Fitting a minibinder to a Mycoplasma amidohydrolase

The surface this binder covers is an exposed beta strand with helices on either side, offering backbone hydrogen bonds, a tryptophan and several lysines. It belongs to a nicotinamide-nucleotide amidohydrolase family protein from an unclassified Mycoplasma, and the sequence used here may be just one domain. All structures and binding effects described below are computed estimates that no experiment has tested.

The target sequence: MALPTLGAVESLTGGLFASKVVNNANVSRYFRGSLVLYDKDLKAKIGVNVDKGVINSQAALDMAKQGQKWLGVDICVAFTGNAGPTNQENRPVGEVYVAINEKVWQLNLKGDRNQIRAQAVNFAFKKLSKIFNWPIS

The starting minibinder, 85 residues long: QKYKNKEYEIKVASRSEEEVNGKKVLKVVVLASLRVEYENGGPPQFFQQAILLRFPLDASEEEIEEKVQEVGNEALEEAEEDLNQ

The two are predicted to dock like this:
Amino acid sequence: MALPTLGAVESLTGGLFASKVVNNANVSRYFRGSLVLYDKDLKAKIGVNVDKGVINSQAALDMAKQGQKWLGVDICVAFTGNAGPTNQENRPVGEVYVAINEKVWQLNLKGDRNQIRAQAVNFAFKKLSKIFNWPIS
Amino acid sequence: QKYKNKEYEIKVASRSEEEVNGKKVLKVVVLASLRVEYENGGPPQFFQQAILLRFPLDASEEEIEEKVQEVGNEALEEAEEDLNQ
């Protein structure tokens, strides 16, 4: 049975998820790509509802849905949140939403910008490894 | 380390109608939360997941509640696994 195809819509992670996925040499069999939609306007262009901001569960779900459609993938991961150094949309540093299709987790991550971004990506990788049975590191 | 209290919650965070491919459906967002307090101090930890469900408009309240509890409990089991890692 063929593996489901995988894509992502990244914001605060800036392409770090895609970078980690492609470390696996066999990824071309299922990974189609990642959209890095850092600016709010770019999210709106693919059909994400941004009227209430982008650091919330609804925006993350929209990103996953629109990314799934745009990339033509079975599974789409989306990342949006505040990596710091200051509050954004009145949300504290470390508030990050990770969506996979119809599910979204709210994370409250600690550390500097790079640590928050890495933790968000690692969280998604752990959830996806349960689905894909990825090789143990 | 050793926890003093664990609080679980499953609730419907929102219900609304949505149009998907020209057909109206009932959209239900389930919120599953686990709050953990530890015996020897520190701020409580929170684990939270939202799950989006869709139903036909004529789905019974019993059918909806059954599915809400199902996905909510699955999310809480996941949260317990995350707590123990």
């Amino acid at each position: 049975m063929a593996l489901p195809t995988l894509g992502a819509v990244e914001s605060l992670t800036g392409g770090l998820f895609a970078s980690k996925v492609v470390n696996n040499a066999n990824v071309s069999r299922y990974f189609r790509g990642s959209l890095v939609l850092y600016d709010k306007d770019l999210k709106a262009k693919i059909g994400v509802n941004v009227d209430k901001g982008v650091i919330n569960s609804q925006a993350a779900l929209d990103m996953a849905k629109q990314g799934q459609k745009w990339l033509g993938v079975d599974i789409c991961v989306a990342f949006t949140g505040n990596a710091g150094p200051t509050n954004q949309e009145n949300r504290p540093v470390g508030e990050v939403y990770v969506a996979i299709n119809e599910k979204v987790w709210q994370l409250n991550l600690k550390g500097d910008r790079n640590q928050i971004r890495a933790q968000a990506v690692n969280f998604a990788f752990k959830k996806l490894s349960k689905i894909f049975n990825w090789p143990i590191s | 380390q050793k926890y003093k209290n664990k609080e679980y919650e499953i609730k419907v965070a929102s219900r609304s109608e949505e149009e998907v491919n020209g057909k109206k459906v009932l959209k239900v967002v389930v919120l599953a939360s686990l709050r953990v307090e530890y015996e020897n101090g520190g701020p409580p930890q929170f684990f939270q997941q939202a799950i989006l469900l869709r139903f036909p408009l004529d789905a019974s309240e019993e059918e909806i509640e059954e599915k809400v509890q199902e996905v909510g409990n699955e999310a809480l089991e996941e949260a317990e696994e995350d707590l123990n890692q």

In the starting model, the binder's third strand runs alongside the target's strand. Binder residues Q48, A50 and L52 form backbone hydrogen bonds with target residues Q106, V104 and E102, respectively, and binder Q49 rests against target W105. From the binder's helix, E78 and D82 form salt bridges with target K127. Each variant is made from the current lead, meaning the best design so far, and is compared with it.

1. F to L at position 46 is predicted to bind better. The phenylalanine, on the binder's third strand, has no lasting contact with the target, and the leucine only grazes target N108. A smaller, nonaromatic side chain may sit more comfortably at this margin of the interface, but so light a contact does not really explain the gain. This variant becomes the current lead.

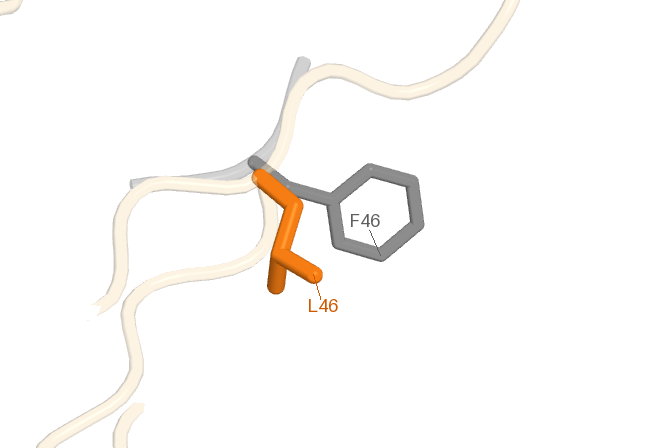
F to L at binder position 46, with the old side chain gray and the new one orange; target residues are blue in close-ups, though none is near enough to appear here. Dashes in these pictures mark polar contacts in a single prediction; only those that persist from model to model count as bonds in the text.

2. With Q to R at position 49, the design is predicted to bind far more weakly. The glutamine lies against the ring of target W105, in the middle of the paired strand, whereas the arginine variant cannot be placed reliably on the target. One plausible reason is that a longer, positively charged side chain fits poorly near target K103 and K127. Q49 stays.

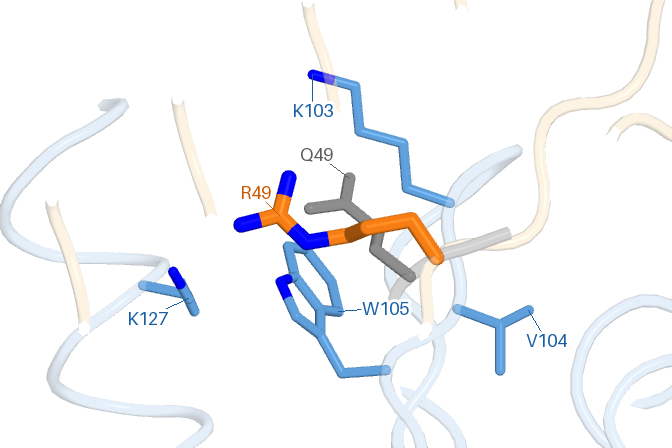
Q to R at binder position 49, with target K103, V104, W105 and K127.

3. A to I at position 50 is predicted to bind worse. The alanine, on the third strand, pairs through its backbone with target V104; with isoleucine, the binder's placement becomes uncertain. Isoleucine generally suits strands, so the trouble may be how its branched shape fits this particular spot. The replacement is dropped.

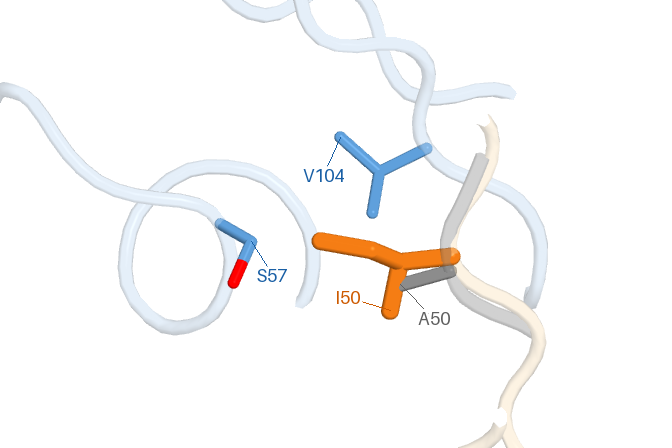
A to I at binder position 50, with target S57 and V104.

4. The next replacement is E to A at position 78, and the variant is predicted to bind much worse. In the current lead, this glutamate reaches from the binder's helix to form a salt bridge with target K127. Alanine has neither the charge nor the reach for that, and no dependable complex emerges. This suggests that the acid helps anchor the helix, and the current lead is unchanged.

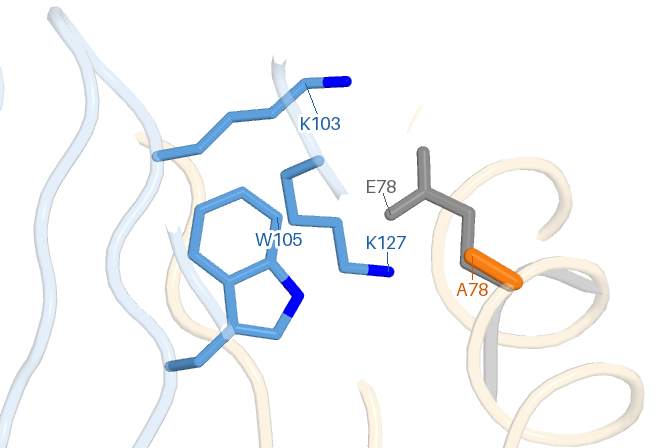
E to A at binder position 78, with the variant laid onto the earlier design's pose beside target K103, W105 and K127.

5. I to Y at position 51 gives a design predicted to bind far more weakly. The isoleucine, on the third strand, makes only glancing contact with target E102 and K103, yet the tyrosine variant has no clear seat on the target. Those faint contacts do not account for so large a loss. Isoleucine may instead help hold the strand in shape for pairing, and it is retained.

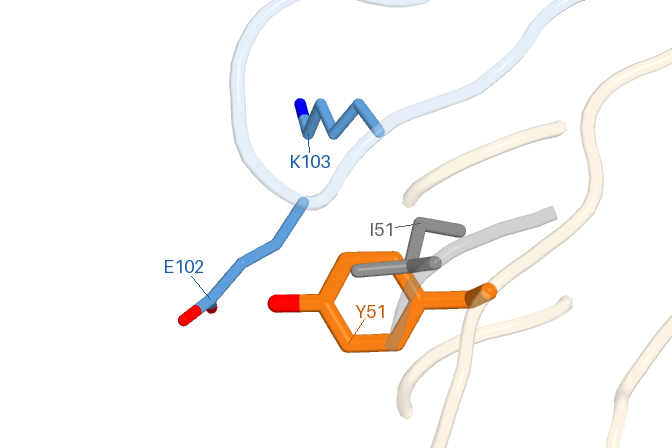
I to Y at binder position 51, with target E102 and K103.

6. A variant with Q to Y at position 49 is predicted to bind much worse. Tyrosine could in principle stack on target W105, where the glutamine rests, but the model yields no trustworthy arrangement of the complex. Since a neutral ring fares badly just as arginine does, charge cannot be the whole explanation. Both may be too bulky for this place on the strand, which keeps its glutamine.

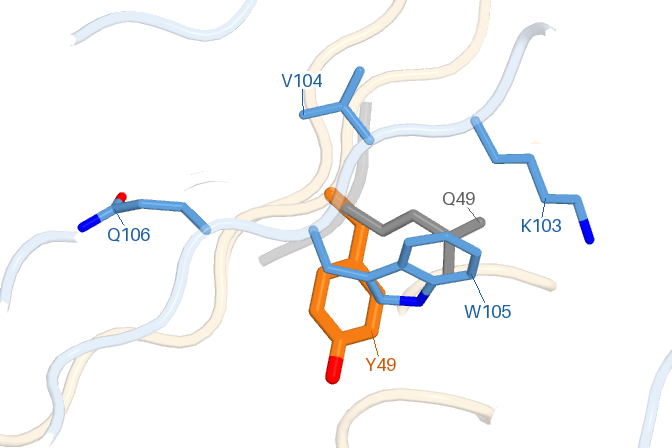
Q to Y at binder position 49, with target K103, V104, W105 and Q106.

7. After L to F at position 52, the design is predicted to bind far more weakly. The leucine sits at one end of the paired stretch, nestling against target L61 and E102 while its backbone bonds to E102. With phenylalanine, the binder's position is poorly defined. The larger, rigid ring may not fit beside the target's helix while the backbones stay paired, and the variant is set aside.

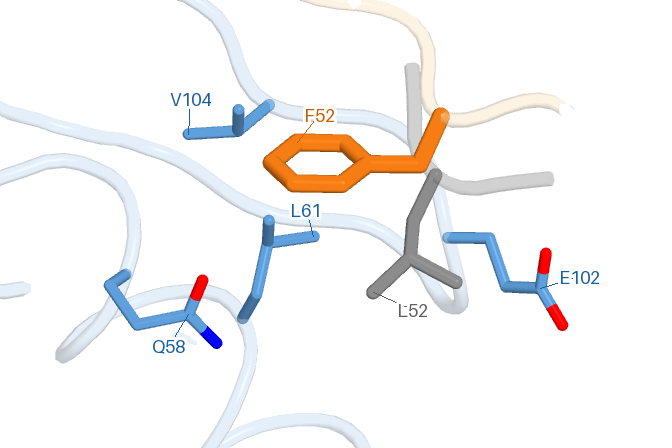
L to F at binder position 52, with target Q58, L61, E102 and V104.

8. Combining Q to R at position 49 with I to T at position 51 is predicted to make the design bind much worse. The original strand residues touch target W105 and, lightly, E102 and K103; the new pair leaves no convincing interface to inspect. Arginine alone already causes a large predicted loss, so this shows only that the smaller, polar threonine does not rescue it. Neither replacement is kept.

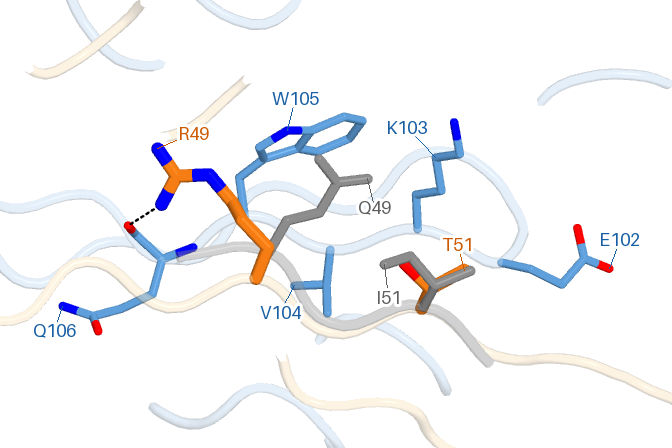
Q to R at binder position 49 and I to T at position 51, with target E102, K103, V104, W105 and Q106.

9. K to E at position 23, together with L to D at position 52, is predicted to bind about as well as the current lead. Position 23, on the binder's second strand, has no persistent target contact with either side chain. At position 52, aspartate gives up the leucine's contacts with target L61 and E102, including the backbone bond, and the binder adopts a different pose. The similar outcome therefore does not show that an acid suits the leucine's old site. The current lead stands.

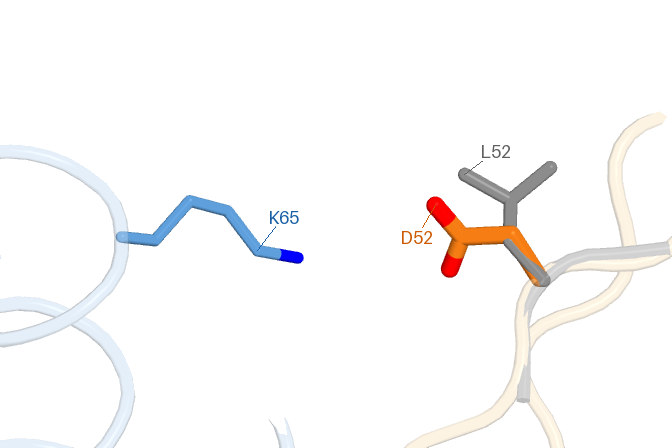
L to D at binder position 52, with the old binder laid onto the new pose and target K65 drawn.

10. The design with Q to M at position 48 is predicted to bind more weakly. The glutamine's backbone pairs with target Q106, and although methionine has the same backbone groups, the variant does not dock with any certainty. The backbone bond alone cannot explain this; perhaps a polar side chain is better suited to this end of the third strand. Q48 remains.

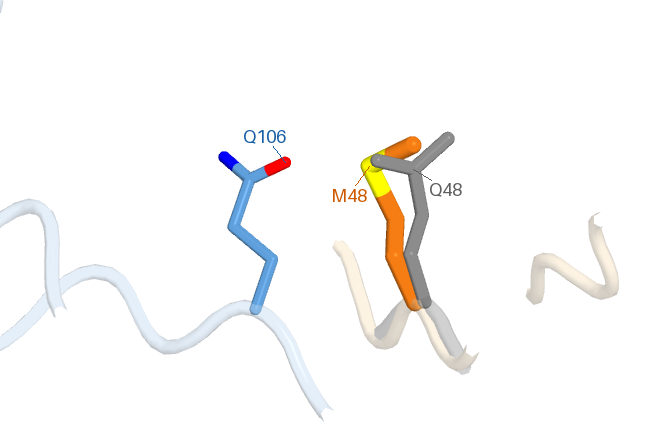
Q to M at binder position 48, with target Q106.

11. L to V at position 52 leaves predicted binding essentially unchanged. Like leucine, valine lies against target L61 and E102 and keeps the backbone bond to E102. A smaller aliphatic side chain thus seems sufficient here, consistent with phenylalanine being too bulky. With no clear gain, the current lead keeps L52.

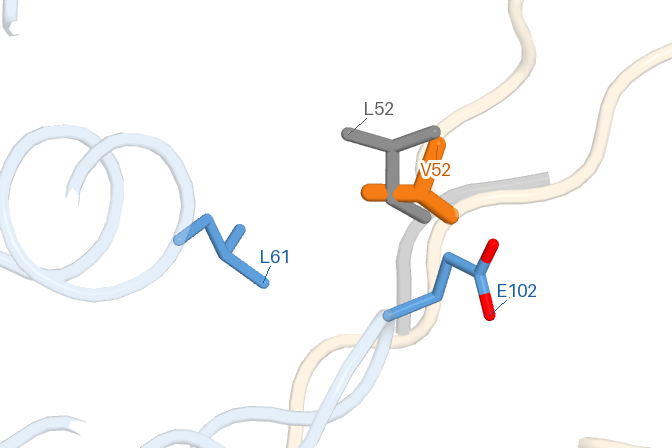
L to V at binder position 52, with target L61 and E102.

12. With A to V at position 50 and I to L at position 51, the variant is predicted to bind far worse. The alanine's backbone bond to target V104 and the isoleucine's light touch on target E102 and K103 give way to an unresolved interface. Valine branches close to the backbone, like the isoleucine tried at position 50, while leucine removes such a branch from position 51. Either replacement or both could be responsible, and neither is carried forward.

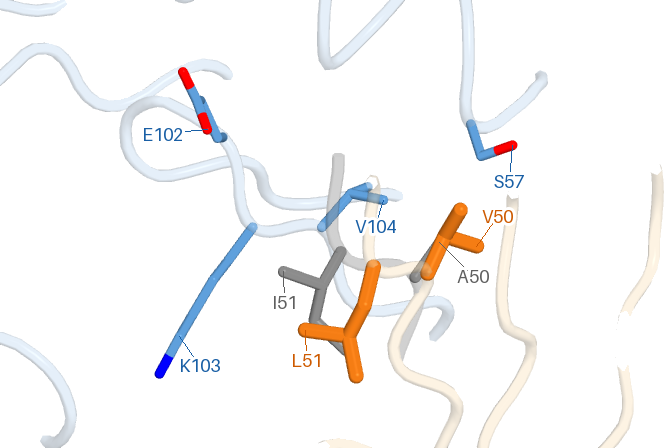
A to V at binder position 50 and I to L at position 51, with target S57, E102, K103 and V104.

13. A to L at position 50 is predicted to bind much more weakly. Where alanine pairs with target V104, leucine leaves the model unable to settle on a binding arrangement. Leucine branches farther out than isoleucine or valine, so branching next to the backbone is not the common factor. Forked, purely hydrocarbon side chains may simply be a poor match for the surface near target S57. The current lead holds.

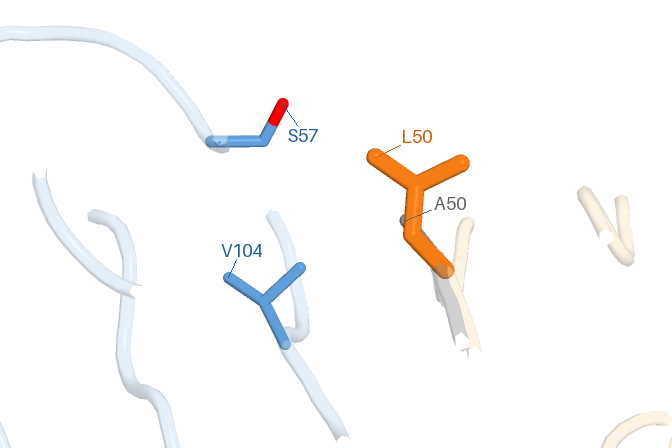
A to L at binder position 50, with target S57 and V104.

14. S to T at position 33 comes with E to D at position 78, and the design is predicted to bind far more tightly. Neither serine nor threonine at position 33, on the second strand, holds a contact with the target. On the helix, aspartate preserves the salt bridge to target K127 and adds a hydrogen bond to target W105, so the shorter acid appears well placed to serve both. That is a plausible source of the gain, but threonine may also steady the binder's sheet, and neither replacement is tried alone. Both enter the current lead.

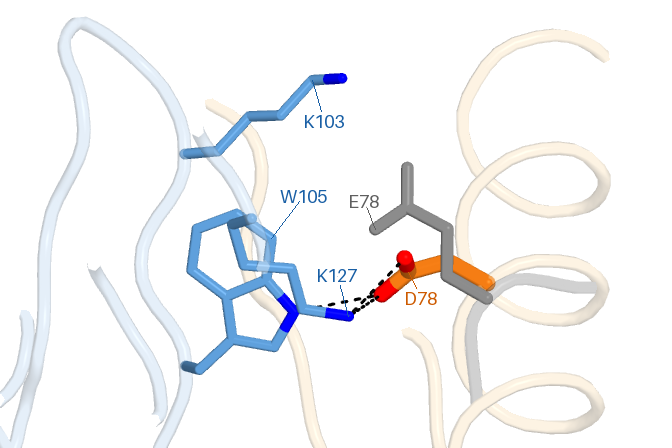
E to D at binder position 78, with target K103, W105 and K127.

15. A to Y at position 50 is predicted to bind better. Tyrosine keeps the alanine's backbone bond to target V104, while also leaning against target S57 and forming a hydrogen bond with target Q106. Size alone, then, does not explain the earlier losses at this strand position. A flat ring with a polar tip seems to suit this partly polar surface in a way that branched hydrocarbons do not. Y50 joins the current lead.

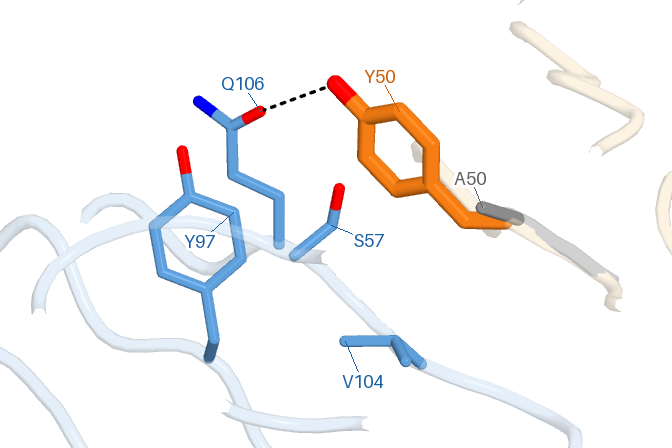
A to Y at binder position 50, with target S57, Y97, V104 and Q106.

16. A variant carrying Q to Y at position 48 and Q to Y at position 85 is predicted to bind worse. On the third strand, Y48 retains the backbone bond to target Q106 and adds side-chain contact with it. At the binder's C-terminal end, Q85 both touches target K126 and hydrogen-bonds to it, whereas Y85 only touches it. The lost bond may outweigh the added contact, although the effects of the two replacements cannot be separated. Both glutamines stay.

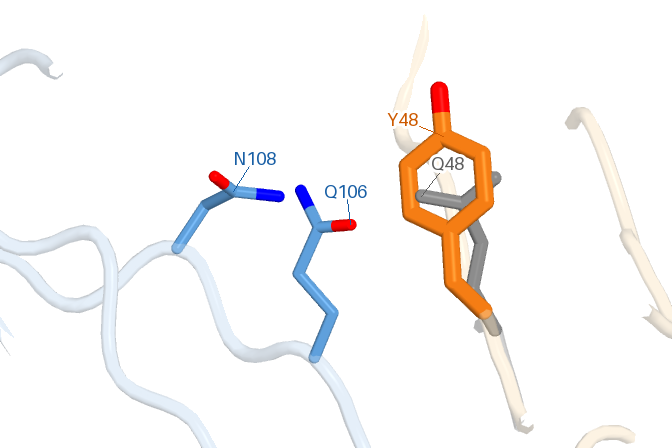
Q to Y at binder position 48, with target Q106 and N108.

The best design overall is variant 15, which carries S to T at position 33, F to L at position 46, A to Y at position 50 and E to D at position 78. It is predicted to bind far more tightly than the starting design, and its interface is modeled with confidence.

Its sequence: QKYKNKEYEIKVASRSEEEVNGKKVLKVVVLATLRVEYENGGPPQLFQQYILLRFPLDASEEEIEEKVQEVGNEALEDAEEDLNQ

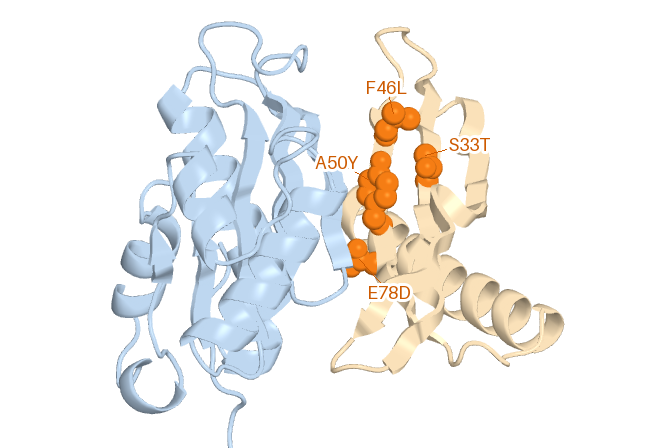
The whole final complex, with the target pale blue, the binder pale orange and the side chains that differ from the start shown as orange spheres.

Against this target, the predictions favor a binder strand whose positions 48, 50 and 52 pair with the backbone of target Q106, V104 and E102. Among the side chains tried, they prefer glutamine at position 48, glutamine at position 49 against target W105, and isoleucine at position 51, which rests on target K103 in the final model. Position 50 does best with tyrosine, which reaches target S57 and Q106. Position 52 takes a modest aliphatic residue, leucine or valine, against target L61.

Beside the strand, the predictions favor acidic and polar residues facing the target's lysines. Binder D78 engages target W105 and K127, binder D82 also forms a salt bridge with K127, and binder Q85 hydrogen-bonds to target K126. The favored design includes L46 and T33 as well, though direct contacts do not explain the benefit of the first, and the second is never tried alone.

The predictions argue against removing the acid at position 78, placing arginine or tyrosine at position 49, using branched aliphatic residues at position 50, adding aromatic bulk at positions 51 and 52, or putting methionine at position 48. Along the paired strand, the only larger side chain predicted to help is one that preserves the backbone pairing and finds a polar partner of its own.